Client: The target is a phosphoserine phosphatase from Actinomycetes, and the binder is a 66-residue minibinder.

Target sequence: MPAPVIIYDLDGVITTRDTFTVFTAGQLCRRPLRLIPTVPVTVRRFFSRDEEYRRTSGLFIAGIALRGVDDRTFGRRVTDYGRRVGGSRAWIRSGTVDRIRRQKEQGATIVIATATERRLAAALLETAGVPYDLLSATEFTESPTGMQVADHRLGERKAESLRELGVDLAHAEFVTDSFTDLPTAREAGSVVLIGASVRTRRQFDNRGVRYSMEP

Starting binder: MSPDERELLELYEEIIRRAADDIDAAAALVDLLKGLADFVKTGGDLADLVADSRRVVEEYRRRAAQ

This is the structural model for those sequences.
């Protein structure tokens, strides 16, 4: 009998907030004049229910924040940031971390699937003491203008990247808080919601996705 | 400039000054911007925006004092 496979989203499930959005906001404040061109996009992004617009506008803002940043500097900043988040009681859902630890001790394979950048996520998870077997995370790469996204593992791409890693979604439990994860949730053997809003629960209900809830 | 507008700008300035090096200040900035976006969308009351913004910054200050 194969070991049970449990897939956890990071933001909102292991953490209390979106980690990369907050990282990006901080990076913009290193050169505050960069905030000016992001304001109209940020306002429109917050109002938009179009997932593709939210994705592309978020990447646009990140691109402005990371303009002129090389990979060495970026890696240092995201690793340091991840450690700060992972060590923060306010940012880490201890109930989720305890759940993961128990499952791992019971022989489960733990997979983390996140739209957050890989080095940030790894530093965060290791500092928070989260045991995991696989990490699927967004990848950034250096370009002549600064850091830019190379593989944004969100939405359908999150599900696709898990399949590429050999994860059998149909027989896995998927733990999430976000309707953006619907493509993974539809394919998963079972769905658990941690930290999901009433609105998110209604969105999954409206799409016929069955789930259980955990605190 | 009204007293409410002055206070709002002062709250933003404090947070922006700290956000590059302080993860909780950066989180507060995101919360301030969400409140501003809601205010712009709904045409709400400036006094309510300022009160909500003050709560965000006061929570940040409490965490920073620990």
């Amino acid at each position: 009998m194969p070991a049970p496979v449990i897939i956890y989203d990071l933001d909102g499930v292991i953490t209390t907030r979106d980690t990369f959005t907050v990282f990006t906001a901080g990076q913009l404040c290193r050169r505050p004049l960069r905030l000016i061109p992001t304001v109209p996009v940020t306002v429109r992004r917050f109002f938009s229910r179009d997932e593709e617009y939210r994705r592309t506008s978020g990447l646009f803002i990140a691109g402005i924040a990371l303009r002129g940043v090389d990979d060495r500097t970026f890696g240092r900043r995201v690793t340091d940031y991840g450690r700060r988040v992972g060590g923060s009681r306010a940012w880490i859902r201890s109930g989720t971390v305890d759940r993961i630890r128990r499952q791992k001790e019971q022989g489960a394979t733990i997979v983390i699937a996140t739209a957050t950048e890989r080095r940030l996520a790894a530093a965060l998870l290791e500092t928070a003491g989260v045991p995991y077997d696989l990490l699927s995370a967004t990848e950034f790469t250096e370009s002549p203008t600064g850091m830019q996204v190379a593989d944004h593992r969100l939405g359908e791409r999150k599900a696709e990247s898990l399949r590429e890693l050999g994860v059998d979604l149909a027989h896995a439990e998927f733990v999430t808080d976000s309707f953006t994860d619907l493509p993974t949730a539809r394919e998963a053997g079972s769905v658990v919601l941690i930290g999901a809003s009433v609105r998110t629960r209604r969105q999954f209900d409206n799409r016929g996705v069955r789930y259980s809830m955990e605190p | 400039m009204s007293p409410d507008e002055r206070e709002l700008l002062e709250l933003y300035e404090e947070i922006i000054r700290r956000a590059a090096d302080d993860i909780d200040a950066a989180a507060a900035l995101v919360d301030l911007l969400k409140g501003l976006a809601d205010f712009v969308k709904t045409g709400g009351d400036l006094a309510d925006l300022v009160a909500d913004s003050r709560r965000v910054v006061e929570e940040y200050r409490r965490r920073a004092a620990q």

What is the site like?

Consultant: It is mostly helical. The target offers nonpolar side chains, including Val22, Cys29, Phe46, Phe47 and Trp91, alongside the positively charged Arg17, Arg30 and Arg84. The binder meets them mainly with helix 2 and the loop before it. All structures and outcomes here come from computational prediction of the interface, not from measurement.

Client: The first step combines I16L and A19L in helix 1 with A27I in helix 2. What happens?

Consultant: It ranks far lower, so the starting binder remains the parent sequence. Originally, binder Ile16 and Ala19 rest against target Cys29, while Ala27 nestles among target Arg17, Val22 and Trp91. The variant cannot be placed reliably, so crowding is only a guess, and no single mutation takes the blame.

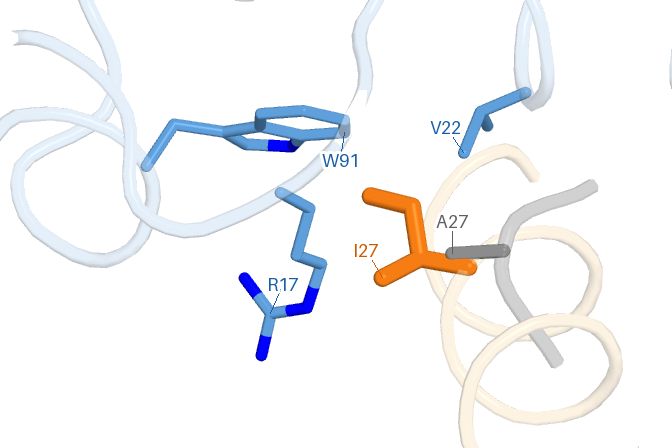
A27I with target Arg17, Val22 and Trp91, showing the old side chain in gray, the new one in orange and target residues in blue. Throughout, dashed lines are the polar contacts of just the one model drawn; the text counts only contacts that most of the models share.

Client: What about A20E, A27W and A37V?

Consultant: These are predicted to be very damaging. The three binder alanines lie against target Arg30, the Trp91 patch, and Phe46 and Phe47, respectively. Each replacement needs more room, which may be lacking, but there is no dependable model of the new contacts.

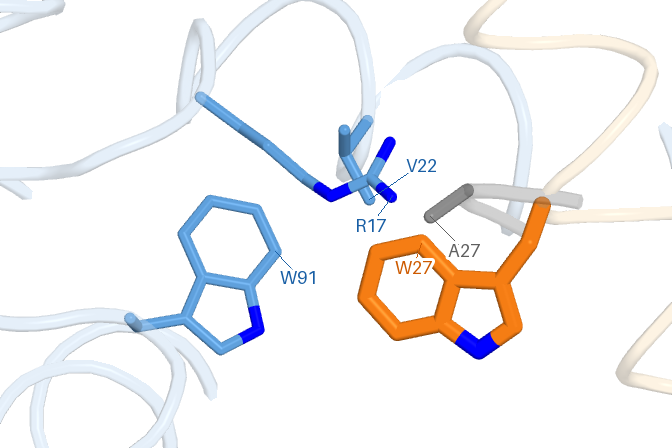
A27W beside target Arg17, Val22 and Trp91.

Client: And A20D alone, in the loop?

Consultant: It also ranks far lower. Binder Ala20 touches target Arg30, so aspartate might seem a natural salt-bridge partner. Yet the binder's placement becomes uncertain, suggesting that a nearby opposite charge is not enough to make an acid fit.

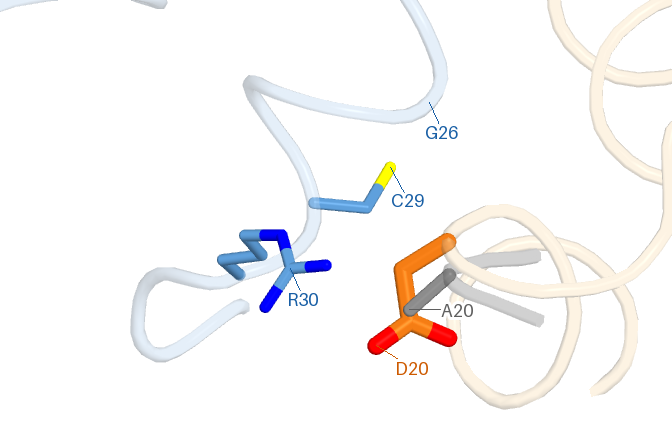
A20D near target Gly26, Cys29 and Arg30.

Client: How does A20F fare?

Consultant: It is predicted to weaken binding, though less severely than aspartate. Whether the ring takes over alanine's contact with target Arg30 is unresolved. Since both an acid and an aromatic lose ground, I infer that this loop position prefers something small and uncharged.

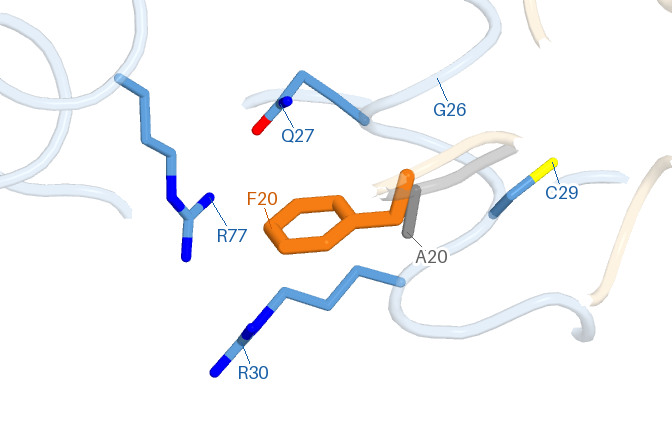
A20F with target residues including Cys29, Arg30 and Arg77.

Client: What does A26H do in helix 2?

Consultant: The design drops far below the parent sequence. Binder Ala26 sets its methyl group against target Val22. A larger, polar ring may suit that surface poorly, although the predicted complex is too uncertain to show it.

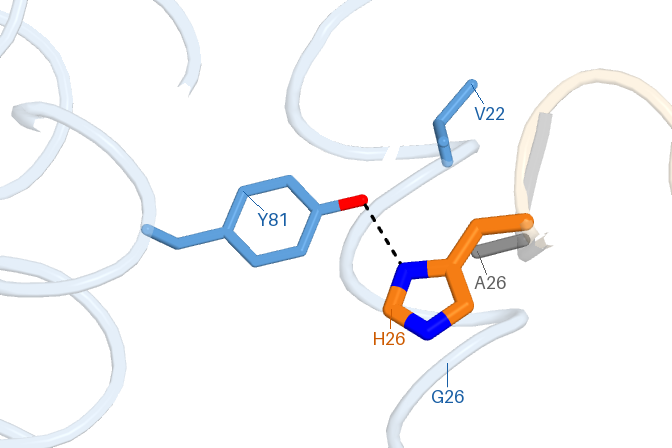
A26H among target Val22, Gly26 and Tyr81.

Client: And next door, A27E?

Consultant: Binding is predicted to weaken greatly. Binder Ala27 fits against target Arg17, Val22 and Trp91, and a backbone hydrogen bond links it to Arg17. No trustworthy arrangement emerges with glutamate. Burying a longer, charged group there probably costs more than attraction to the arginine repays.

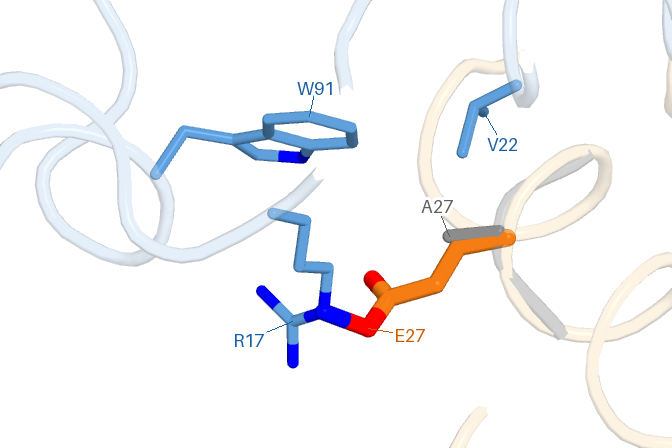
A27E facing target Arg17, Val22 and Trp91.

Client: The next step has A19G, D38E and L46F, one in each helix. How does it compare?

Consultant: It ranks far higher and becomes the parent sequence. Binder Ala19 pressed on target Cys29, whereas Gly19 only grazes Gly26 and Cys29. The longer Glu38 lies against target Phe47, which Asp38 scarcely reached. Binder position 46 makes no lasting target contact either way.

New contacts also appear elsewhere: binder Ala20 meets target Cys29, Leu29 meets target Leu35, and Val40 meets target Val43. Losing a methyl group may let the binder settle closer, but none of the three mutations is tested alone.

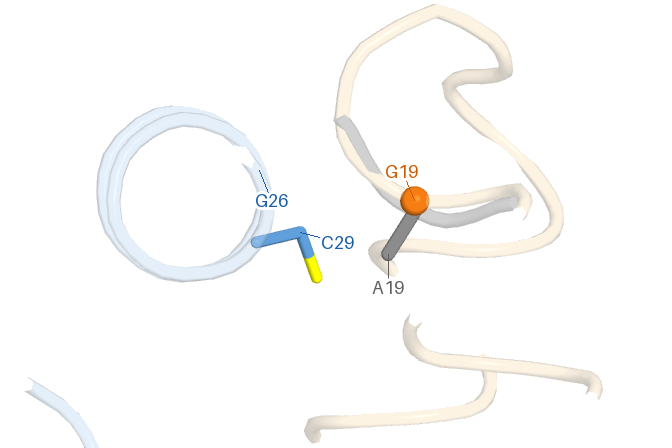
A19G next to target Gly26 and Cys29.

Client: From that parent, what do V30N, K34L and L36M do in helix 2?

Consultant: They are predicted to be highly damaging and are dropped. Binder Val30 sits snugly on target Thr21 and Val22, while the polar Asn30 only skims them. Leu34 keeps the contact with target Phe46 and removes a positive charge near target Arg17, and Met36 loses a faint contact with target Val39. Binder Leu29 also shifts from target Leu35 to Ala25. Poorer nonpolar packing at position 30 is a plausible cause, though not an isolated one.

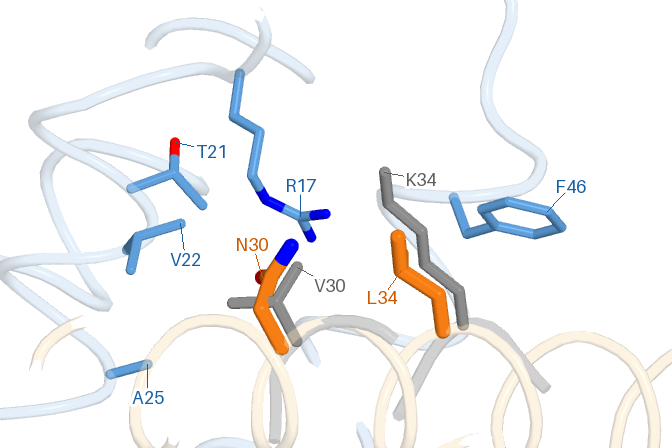
V30N and K34L with target Arg17, Thr21, Val22, Ala25 and Phe46.

Client: What comes of A20Q, I23F and D31E?

Consultant: That combination ranks far lower. Binder Gln20 retains the contacts with target Cys29 and Arg30. In helix 2, Phe23 keeps isoleucine's partners and adds target Ser88. However, Glu31 loses the salt bridge that Asp31 makes with target Arg17, and binder Arg63 now brings a like charge near that arginine. Keeping an acid's charge need not preserve its geometry.

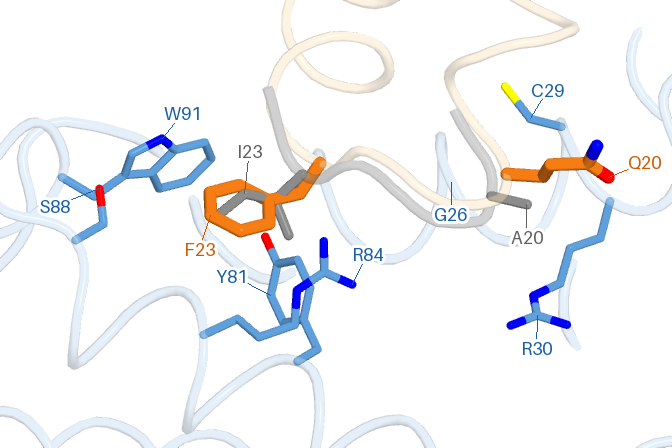
I23F and A20Q with target residues including Cys29, Arg30, Tyr81 and Trp91.

Client: And I23F by itself?

Consultant: It is predicted to be damaging, but less so. Like Ile23, the ring contacts target Tyr81, Arg84, Val85 and Trp91. It also reaches target Ser88, and binder Ala26 gains packing against target Ala25, so the contacts alone do not explain the loss. Isoleucine's branched shape may fit better. The comparison suggests that A20Q, D31E or both add harm in the previous step.

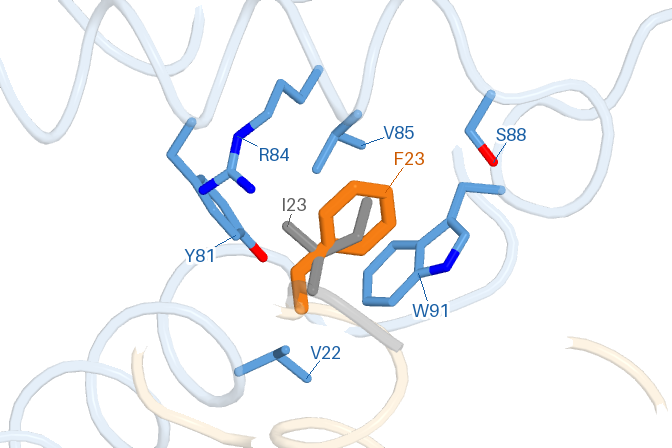
I23F surrounded by target Val22, Tyr81, Arg84, Val85, Ser88 and Trp91.

Client: How about G19N, A20T and D31E?

Consultant: The prediction is much weaker binding. These mutations enlarge two small binder residues facing target Cys29 and alter the partner of target Arg17. Either change could matter, but the variant's position on the target is too doubtful to tell.

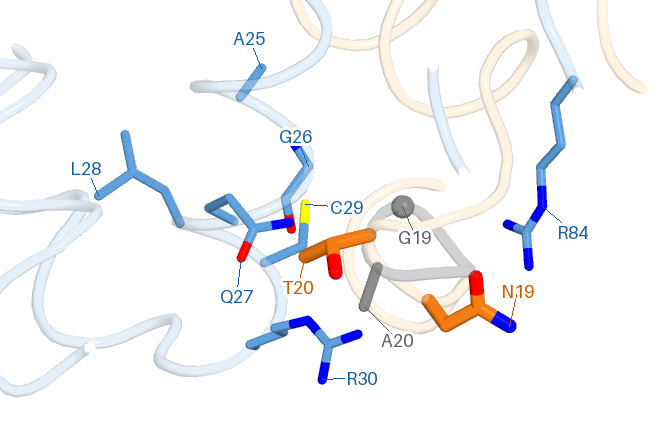
A20T and G19N, laid onto the earlier design's pose, near target residues including Gly26, Cys29 and Arg30.

Client: What about G19A, E38D and K41R?

Consultant: This step ranks far below the parent sequence. It restores the starting residues at binder positions 19 and 38, near target Cys29 and Phe47, and replaces Lys41, which also leans on Phe47. The new contacts cannot be read reliably. The binder's own Phe46 does not suffice here, but K41R prevents us from blaming the reversions alone.

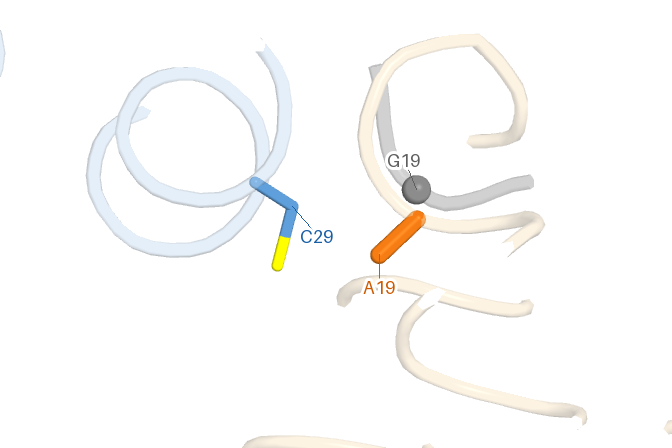
G19A beside target Cys29.

Client: And A20G, D24Y and A26L?

Consultant: They are predicted to weaken binding sharply. Binder position 20 loses the methyl group facing target Cys29 and Arg30, tyrosine replaces the aspartate that hydrogen-bonds to target Trp91, and leucine adds bulk where Ala26 brushes target Val22, Ala25 and Gly26. With no credible bound arrangement, each remains only a possible cause.

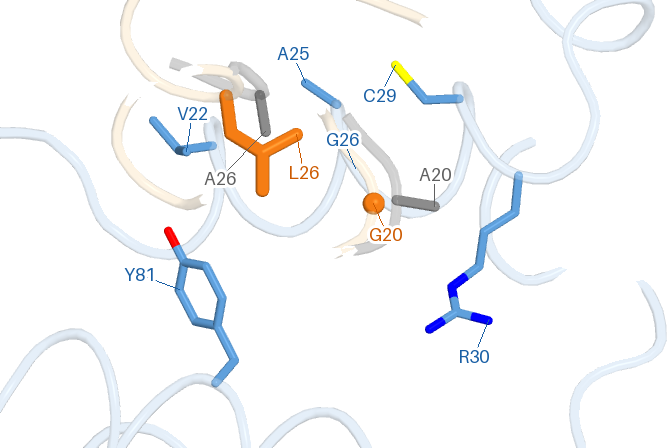
A26L and A20G with target residues including Val22, Ala25, Cys29 and Arg30.

Client: What does V30Y do alone?

Consultant: It ranks much lower. Binder Val30 contacts both target Thr21 and Val22, whereas tyrosine keeps only Thr21. Binder Leu29 again moves from target Leu35 to Ala25, and Val40 loses target Val43. The large ring seems to displace helix 2, disturbing contacts several turns away.

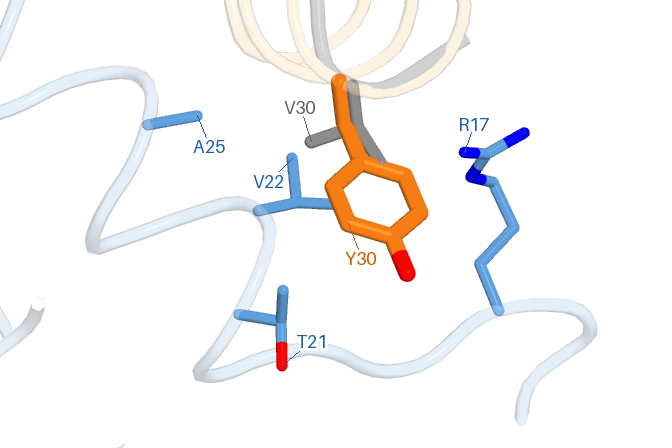
V30Y near target Arg17, Thr21, Val22 and Ala25.

Client: And D4L, early in helix 1?

Consultant: It is predicted to be advantageous and is carried forward. Neither aspartate nor leucine at binder position 4 touches the target consistently, so the contacts do not explain the gain. An effect on helix stability or overall charge is possible.

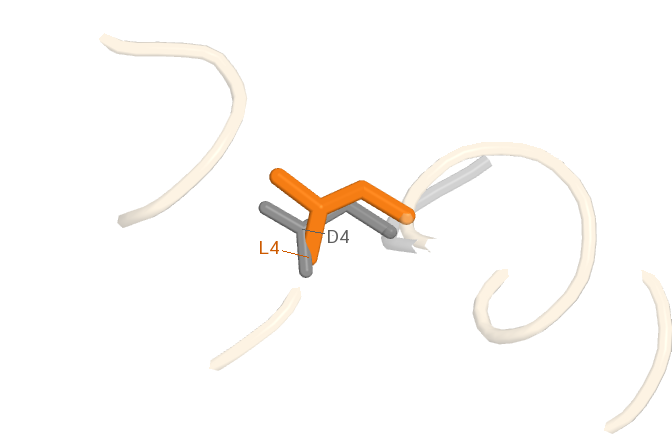
D4L, with no target residue close enough to be drawn.

Client: Which design is best overall?

Consultant: The one carrying D4L, A19G, D38E and L46F. It ranks far higher than the start, and its interface is predicted with confidence.

Final binder: MSPLERELLELYEEIIRRGADDIDAAAALVDLLKGLAEFVKTGGDFADLVADSRRVVEEYRRRAAQ

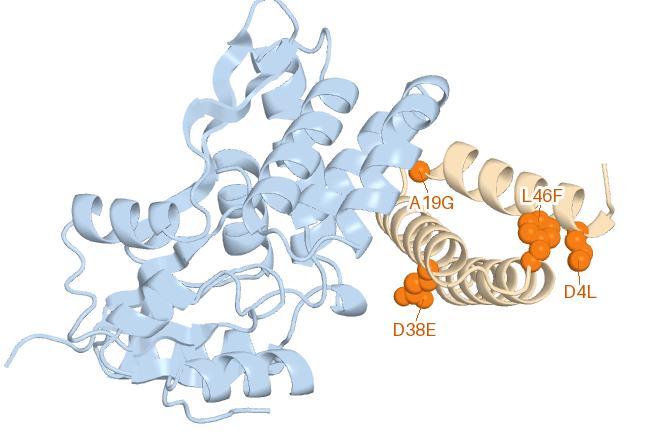
The whole final complex, with the target in pale blue, the binder in pale orange and side chains that differ from the start as orange spheres.

Client: So what does this target want from a binder?

Consultant: The predictions favor a closely fitting helix 2 with modest nonpolar side chains: Ile23 against target Tyr81, Val85 and Trp91, Ala27 against Val22 and Trp91, and Val30 against Thr21 and Val22. Short acids supply the polar links, binder Asp24 to target Trp91 and binder Asp31 to target Arg17. Binder Ile16 and Leu29 cover target Leu35, while binder Lys34, Ala37, Val40 and Lys41 line the target's Val43, Phe46 and Phe47 patch.

They also favor small residues at binder positions 19, 20 and 26, although Gly19 is supported only together with binder Glu38 and Phe46. Leu4 appears to help from outside the interface. They disfavor acids at 20 or 27, despite the neighboring target arginines, and rings at 20, 23, 26 or 30, even where a ring adds contacts.